# Fitting a helical minibinder to a TPR protein from Spiruromorpha

One aspartate stands out on this target, the only acidic side chain in a largely hydrophobic, helical site. The target is a TPR_REGION domain-containing protein from Spiruromorpha, possibly just one domain of it, and the binder is a 63-residue minibinder.

Target sequence: MPSDRLTELSEKANCAFLNGNFRKALELYSQAIQIYPGNHVLHSNRSAVFLHLQRFHESLYDAEQSIQINPKWAKGYLRKGDALRAAKKFDKSILSYCQGLALGSAEIFAPLKDSLRCSIIKGAIFFTVFMHSKI

Starting binder: MSSRASDSTLADIKDVIEEAIEEIMEDFSRRNPGSDDSDEEYEELRRLAALFASDQFNKVLKL

The predicted pose of the binder on its target:
Amino acid sequence: MPSDRLTELSEKANCAFLNGNFRKALELYSQAIQIYPGNHVLHSNRSAVFLHLQRFHESLYDAEQSIQINPKWAKGYLRKGDALRAAKKFDKSILSYCQGLALGSAEIFAPLKDSLRCSIIKGAIFFTVFMHSKI
Amino acid sequence: MSSRASDSTLADIKDVIEEAIEEIMEDFSRRNPGSDDSDEEYEELRRLAALFASDQFNKVLKL
């Protein structure tokens, strides 16, 4: 059954991810997405895998796919913010985390706030270095 | 249709901004205890961090 295959792939991908085998996790999540491309959770998971592989543009693409599929799921905005922060796009990262906070999800409220704080800190430091060099 | 953040969400974001600025300033103070030069640099760092955060908050208000 396709749903049994999807479940098997997803479980194996999660296991590979937790074991730090990010290339294997990428392969397995990509196969699961081929079976069910409209699953926002799979795109969110692959976004995290790409982030660990330092493939920031591909991480961002999957975070945006997760949001496009389910725009009321706050974790998609967490994934987008993380990818943007890693790419040093701090203003856009901050905006994404704030969009996630506006959804009011209790489950990821604290992670969203922690990640927002991190991007503000990094963005402010980056801004102060930039402003100093222009003087 | 633009999404508008609730008053409680905006208050949460302001709190995170204030926490971030204080963390930056606390880290600076740890690295620069008792310096007269650090007083001037302390003020400038706080001003620039606050300017950055105010700009980001204004962008959030336009969501």

All structures and binding outcomes here come from computer prediction, not from measurement.

The binder's first helix runs past the target's Phe109, Arg117 and Ile120, while its second reaches from the target's Met131 and Phe127 to that aspartate, Asp91. Every mutation is made in the binder and judged against the working design, the best one so far, which is initially the starting sequence.

## 1. What happens with phenylalanine in place of Leu48 and leucine in place of Phe52?

The modelled interface deteriorates sharply, and the binder has no reliable placement. In the working design, Leu48 rests on the target's Phe127, Thr128 and Met131, and Phe52 lies among its Ile94, Ile120, Gly123, Ala124 and Phe127. The swap preserves composition, so where the bulk sits appears to matter.

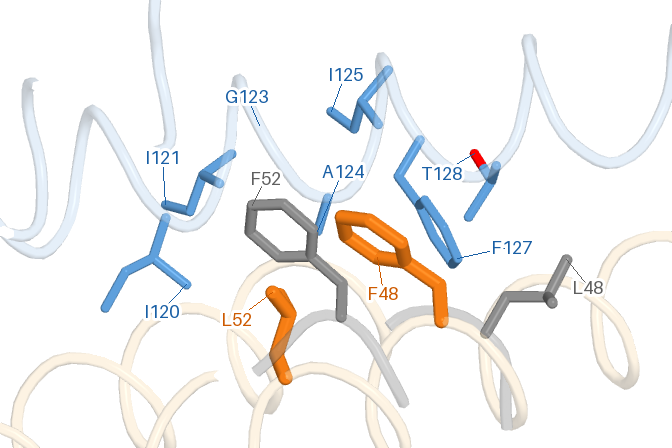
Phe48 and Leu52 overlaid on the earlier pose near the target's Ile120, Ala124 and Phe127, with old side chains gray, new ones orange and target residues blue. These views use one predicted model apiece and draw its polar contacts as dashes; the text follows the consensus of the predictions, so the two can differ.

## 2. What about tryptophan in place of Leu51 and isoleucine in place of Lys59?

Again the modelled interface deteriorates badly, leaving the pose uncertain. Leu51 touches the target's Phe127, and Lys59 forms a salt bridge with its Asp91. Isoleucine cannot pair with a charge, and tryptophan may be too large; either could be responsible.

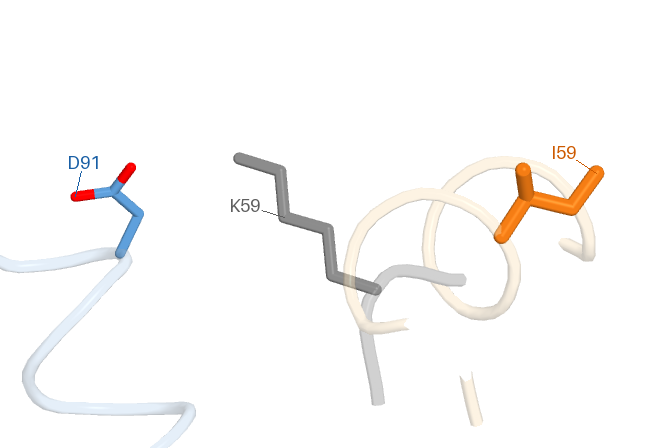
Ile59 in place of Lys59, overlaid on the earlier pose beside the target's Asp91.

## 3. How does tyrosine fare in place of Val16?

This single mutation makes the modelled interface deteriorate severely, with no dependable pose. Val16 nestles against the target's Lys113, Leu116 and Arg117, where an aromatic ring probably lacks room.

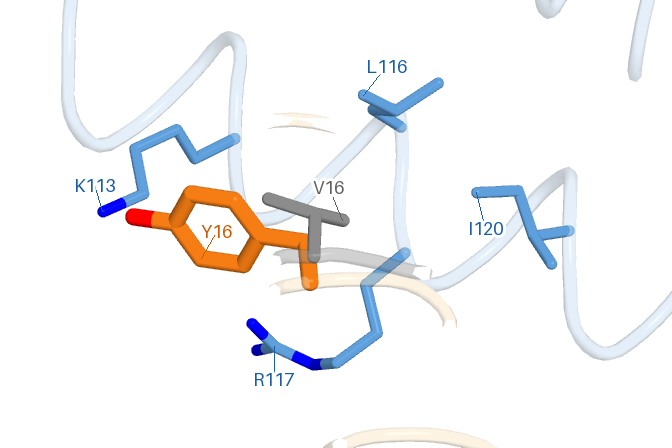
Tyr16 in place of Val16, overlaid on the earlier pose with the target's Lys113, Leu116, Arg117 and Ile120.

## 4. What follows from arginine in place of both Gln56 and Leu63?

A steep deterioration of the modelled interface follows, and the binder's position becomes unclear. Gln56 lies against the target's Asp91 and Ile94, and the terminal Leu63 against its Leu95 and Gln99. Even with an acid nearby, this partly greasy stretch may accommodate added charges poorly.

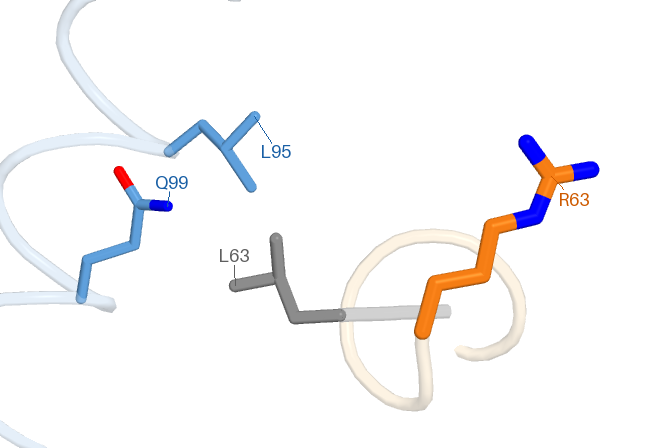
Arg63 in place of Leu63, overlaid on the earlier pose near the target's Leu95 and Gln99.

## 5. What of methionine in place of Ala20 and isoleucine in place of Ala49?

The modelled interface deteriorates greatly, and no convincing pose emerges. Ala20 sits on the target's Ile120, while Ala49 grazes its Ala124 and Thr128. Alanines let helices approach closely, so enlarging one or both may hold the partners apart.

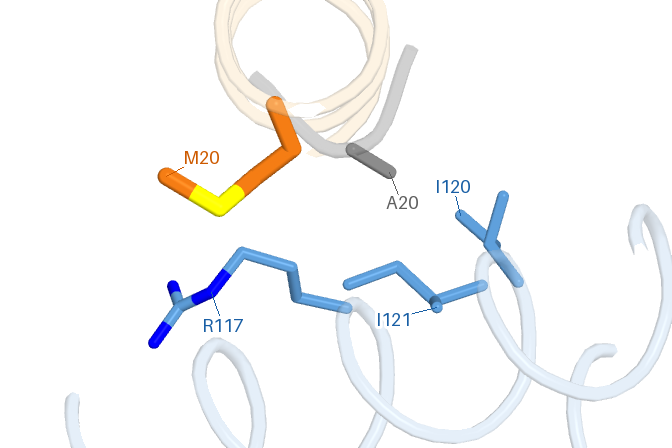
Met20 in place of Ala20, overlaid on the earlier pose by the target's Arg117, Ile120 and Ile121.

## 6. What does phenylalanine in place of Leu48 do alone?

The modelled interface deteriorates, though less than in design 1. Phe48 only brushes the target's Thr128, giving up leucine's packing on Phe127 and Met131. The binder's Leu51 and Thr9 lose the target's Phe127 and Ala102, respectively, although its Ile13 gains Leu116. A rigid ring seems to fit poorly here, and the steeper fall in design 1 suggests that Leu52 adds harm of its own.

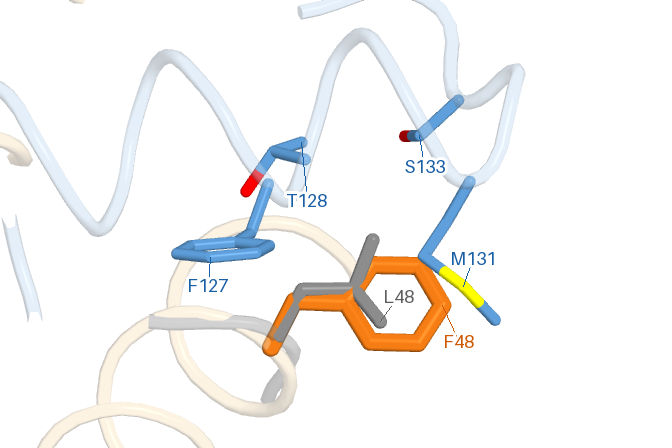
Phe48 in place of Leu48, with the target's Phe127, Thr128 and Met131.

## 7. What comes of methionine in place of Leu45 and aspartate in place of Gln56?

Here the modelled interface deteriorates heavily. The binder shifts: Met45 loses leucine's contact with the target's Thr128, and Asp56 lies on its Leu95 instead of Asp91 and Ile94. Some packing forms elsewhere, but the binder's Leu48 leaves the target's Phe127. Repulsion between the aspartates is plausible, though Met45 may contribute.

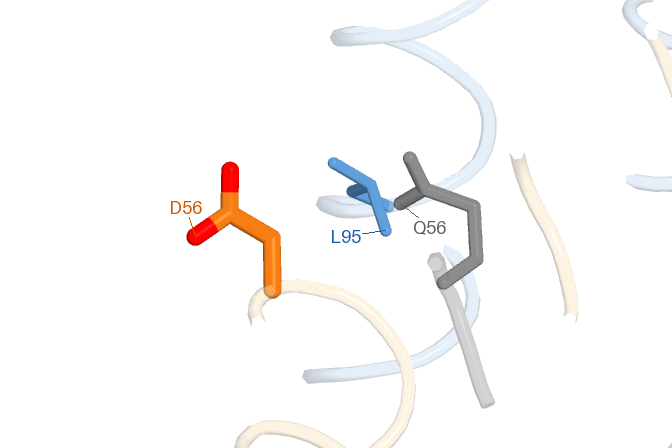
Asp56 in place of Gln56 near the target's Leu95, with the old binder overlaid on the new pose.

## 8. How about isoleucine in place of Ala20 and methionine in place of Ile24?

The modelled interface deteriorates drastically, without a trustworthy pose. Ala20 and Ile24 normally meet the target's Ile120 and Ile121, respectively. As in design 5, position 20 grows, which hints at crowding, but both designs carry a second mutation.

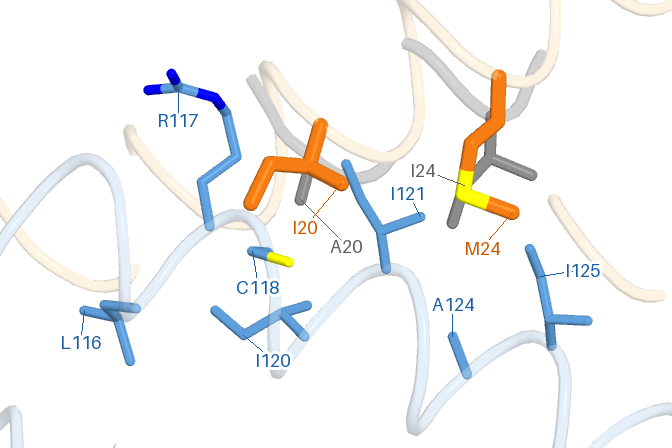
Ile20 and Met24 overlaid on the earlier pose near the target's Arg117, Ile120, Ile121 and Ile125.

## 9. What happens with aspartate in place of Val16?

The modelled interface deteriorates sharply, and the binder cannot be placed with confidence. The target's Lys113 and Arg117 might seem to invite an acid, but valine probably uses their hydrocarbon stems, along with Leu116. Taken with design 3, this suggests a need for something both small and nonpolar.

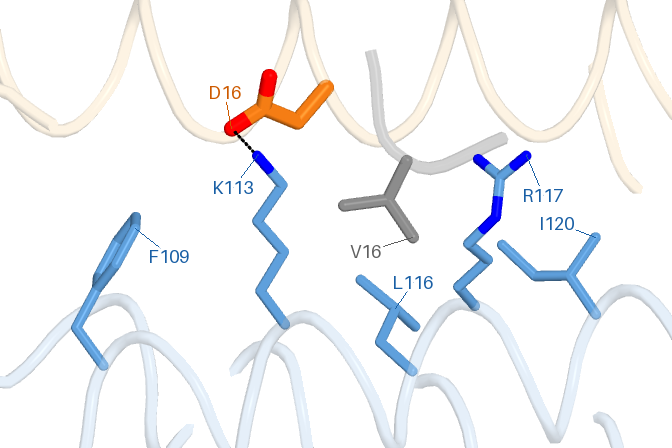
Asp16 in place of Val16, with the target's Lys113, Leu116, Arg117 and Ile120.

## 10. What does tyrosine do in place of Phe52?

The modelled interface improves greatly, and this becomes the working design. Tyr52 keeps the ring's packing on the target's Ile94, Gly123, Ala124 and Phe127, gives up Ile120, and now touches and hydrogen-bonds to Asp91. The added hydroxyl probably explains the gain, giving a hydrophobic anchor a polar partner at its tip. Elsewhere, the binder's Ile13 gains the target's Leu116, while its Thr9 loses Ala102.

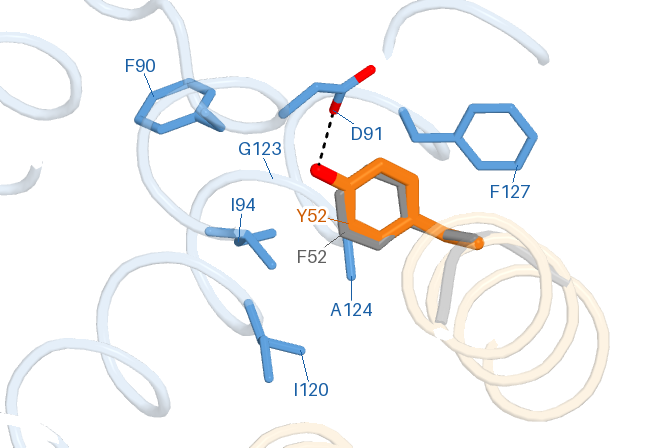
Tyr52 in place of Phe52, with the target's Asp91, Ile94, Gly123, Ala124 and Phe127.

## 11. What about tyrosine in place of Met1 and leucine in place of Ile13?

The modelled interface deteriorates severely, leaving no reliable pose. Met1 only skims the target's Pro71 and Tyr77, whereas Ile13 fits against its Cys98 and Leu116. Leucine's different branching is therefore the likelier cause, but neither mutation is tested alone.

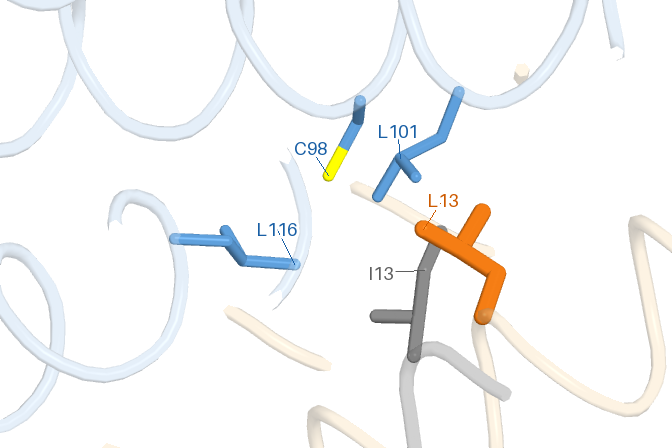
Leu13 in place of Ile13, with the target's Cys98, Leu101 and Leu116.

## 12. What follows from isoleucine in place of Glu19 and arginine in place of Lys59?

The modelled interface deteriorates. Glu19's salt bridge to the target's Arg117 and Lys59's to its Asp91 both disappear, and the replacements make only glancing contact. Arginine keeps the positive charge, so reach and geometry seem to matter too.

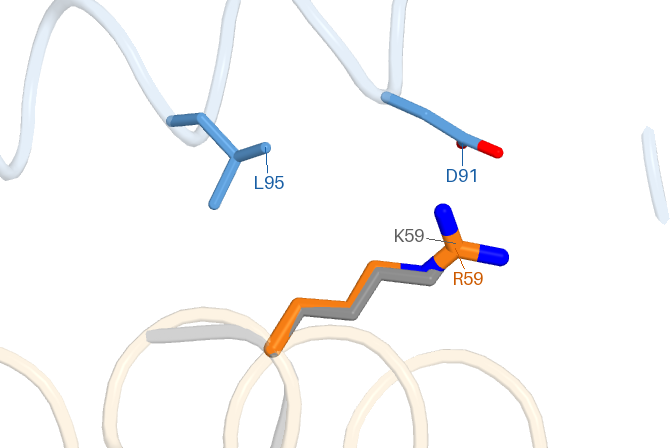
Arg59 in place of Lys59, near the target's Asp91 and Leu95.

## 13. How does methionine fare in place of both Ile17 and Gln56?

The modelled interface improves, and both mutations join Tyr52 in the working design. Met17 settles onto the target's Ile120, which isoleucine hardly reached. Gln56 was by now packing only on the target's Ile94, whereas Met56 spans Asp91, Ile94 and Leu95. Flexible, nonpolar chains probably fill gaps here, though the credit cannot be divided between them.

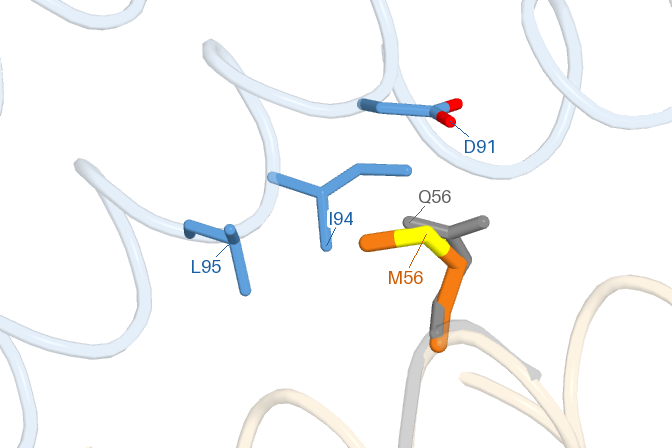
Met56 in place of Gln56, with the target's Asp91, Ile94 and Leu95.

## 14. What of arginine in place of Glu41 and glutamine in place of Leu51?

The modelled interface stays about the same, so neither is kept. Position 41 makes no lasting contact either way, and Gln51 lies on the target's Phe127 as leucine does. This contact apparently tolerates a polar side chain of similar size.

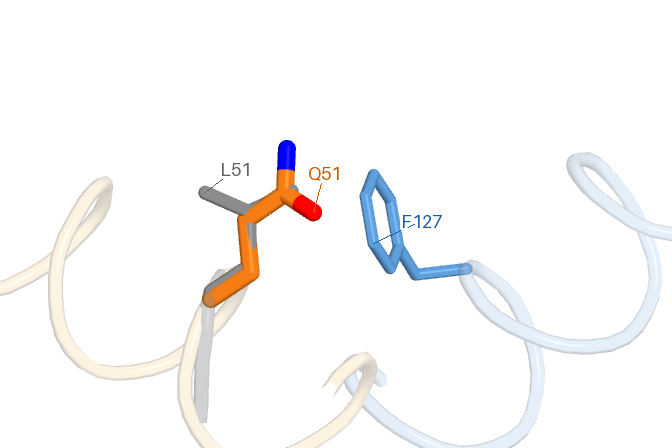
Gln51 in place of Leu51, beside the target's Phe127.

## 15. What comes of asparagine in place of Asp12 and alanine in place of Glu23?

Little changes in the modelled interface, and the working design stands. Asn12 preserves the contact with the target's Phe109, while Ala23 largely withdraws from its Ile121. Neither negative charge seems essential.

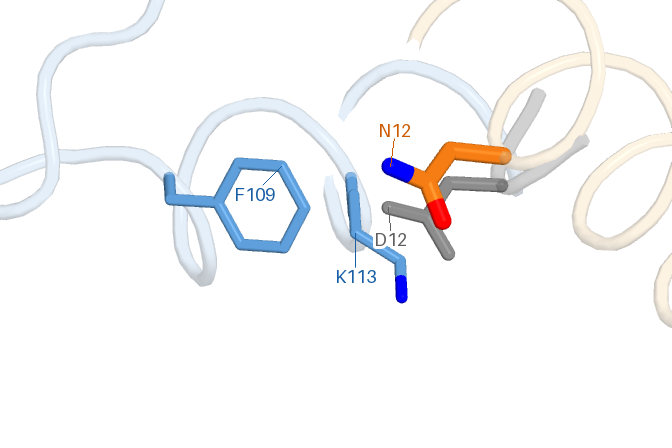
Asn12 in place of Asp12, with the target's Phe109 and Lys113.

## 16. What about asparagine in place of Asp12 with methionine in place of Asp55?

The modelled interface holds level, and the pair is set aside. Asn12 again rests on the target's Phe109, and Met55 reaches its Phe127, which aspartate did not steadily touch. The contacts do not explain why this extra packing brings no gain.

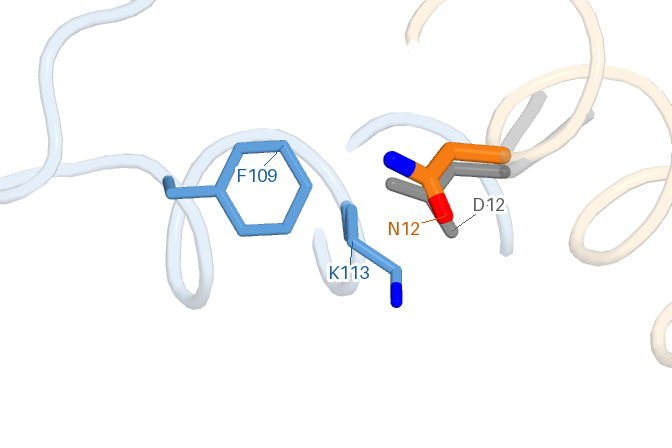
Asn12 in place of Asp12, near the target's Phe109 and Lys113.

## 17. What happens with glutamine in place of Ser8 and glutamate in place of Arg46?

The modelled interface is essentially unchanged, and neither is carried forward. These positions, one in each binder helix, make no persistent target contact before or after, which probably explains why even a charge reversal is tolerated.

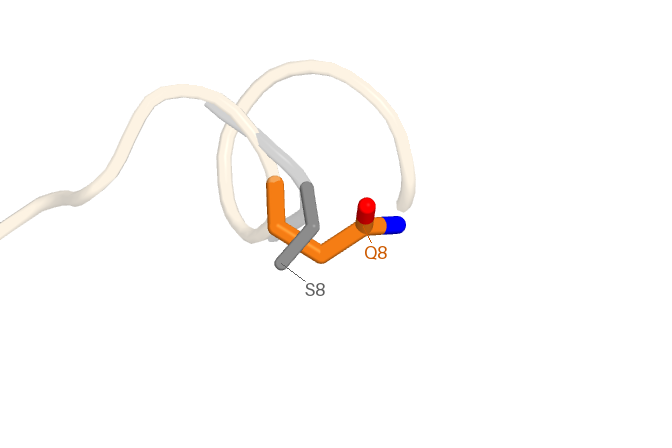
Gln8 in place of Ser8, with no target residue close enough to be drawn.

## 18. How do asparagine in place of Asp12 and arginine in place of Glu44 fare?

No clear change appears in the modelled interface, so the working design remains. Asn12 stays on the target's Phe109. Unlike the disengaged glutamate, Arg44 packs against and hydrogen-bonds to the target's His132, but a bond at the rim may be worth little in competition with water.

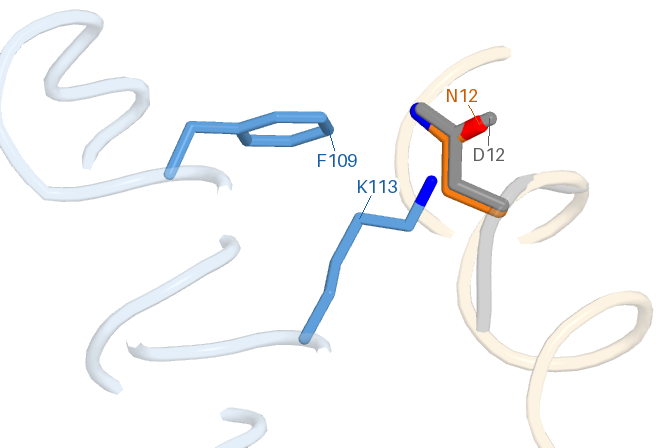
Asn12 in place of Asp12, alongside the target's Phe109 and Lys113.

## 19. What follows from glutamine in place of Glu22 and arginine in place of Glu44?

The modelled interface stays much as it was, and neither is adopted. Position 22 has no stable target contact in either form. This time Arg44 merely brushes the target's Thr128 and His132, suggesting that its earlier hydrogen bond is easily lost.

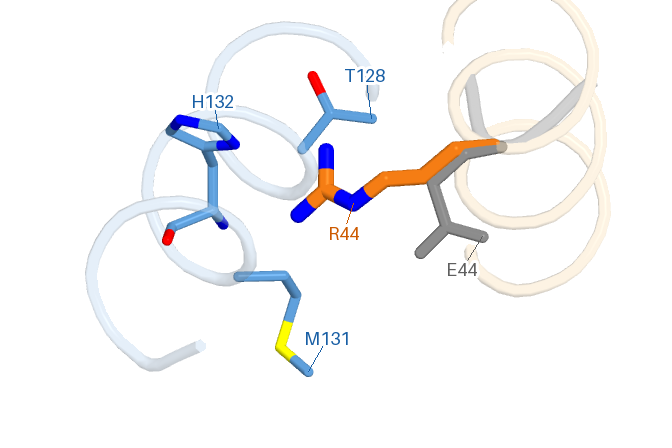
Arg44 in place of Glu44, near the target's Thr128, Met131 and His132.

## What this target wants from a binder

The best overall is design 13, which carries Met17, Tyr52 and Met56. Its modelled interface is confidently predicted and greatly improved over the start.

Final binder: MSSRASDSTLADIKDVMEEAIEEIMEDFSRRNPGSDDSDEEYEELRRLAALYASDMFNKVLKL

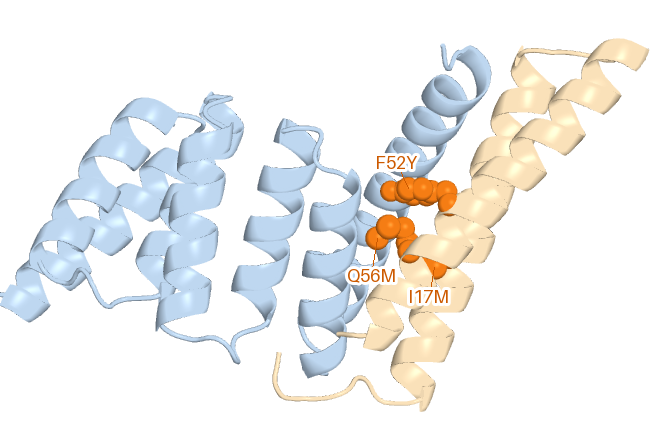
The whole final complex, with the target pale blue, the binder pale orange and the side chains that differ from the start as orange spheres.

Above all, the predictions favor tyrosine at binder position 52, with its ring against the target's Ile94, Gly123, Ala124 and Phe127 and a hydrogen bond to Asp91. They also favor a small, nonpolar valine at 16 against the target's Leu116, and leucine at 48 against its Phe127, Thr128 and Met131.

From paired mutations, and so less certainly, they favor methionines at binder positions 17 and 56, isoleucine at 13 and alanine at 20. The same caution applies to keeping the salt bridges from the binder's Glu19 and Lys59 to the target's Arg117 and Asp91.

The predictions disfavor tyrosine or aspartate at binder position 16 and phenylalanine at 48, and more tentatively leucine at 52, bulk at 20 and charge at 56. Peripheral positions such as 8, 22, 41, 44 and 46 accept the mutations tried, with no predicted gain in binding.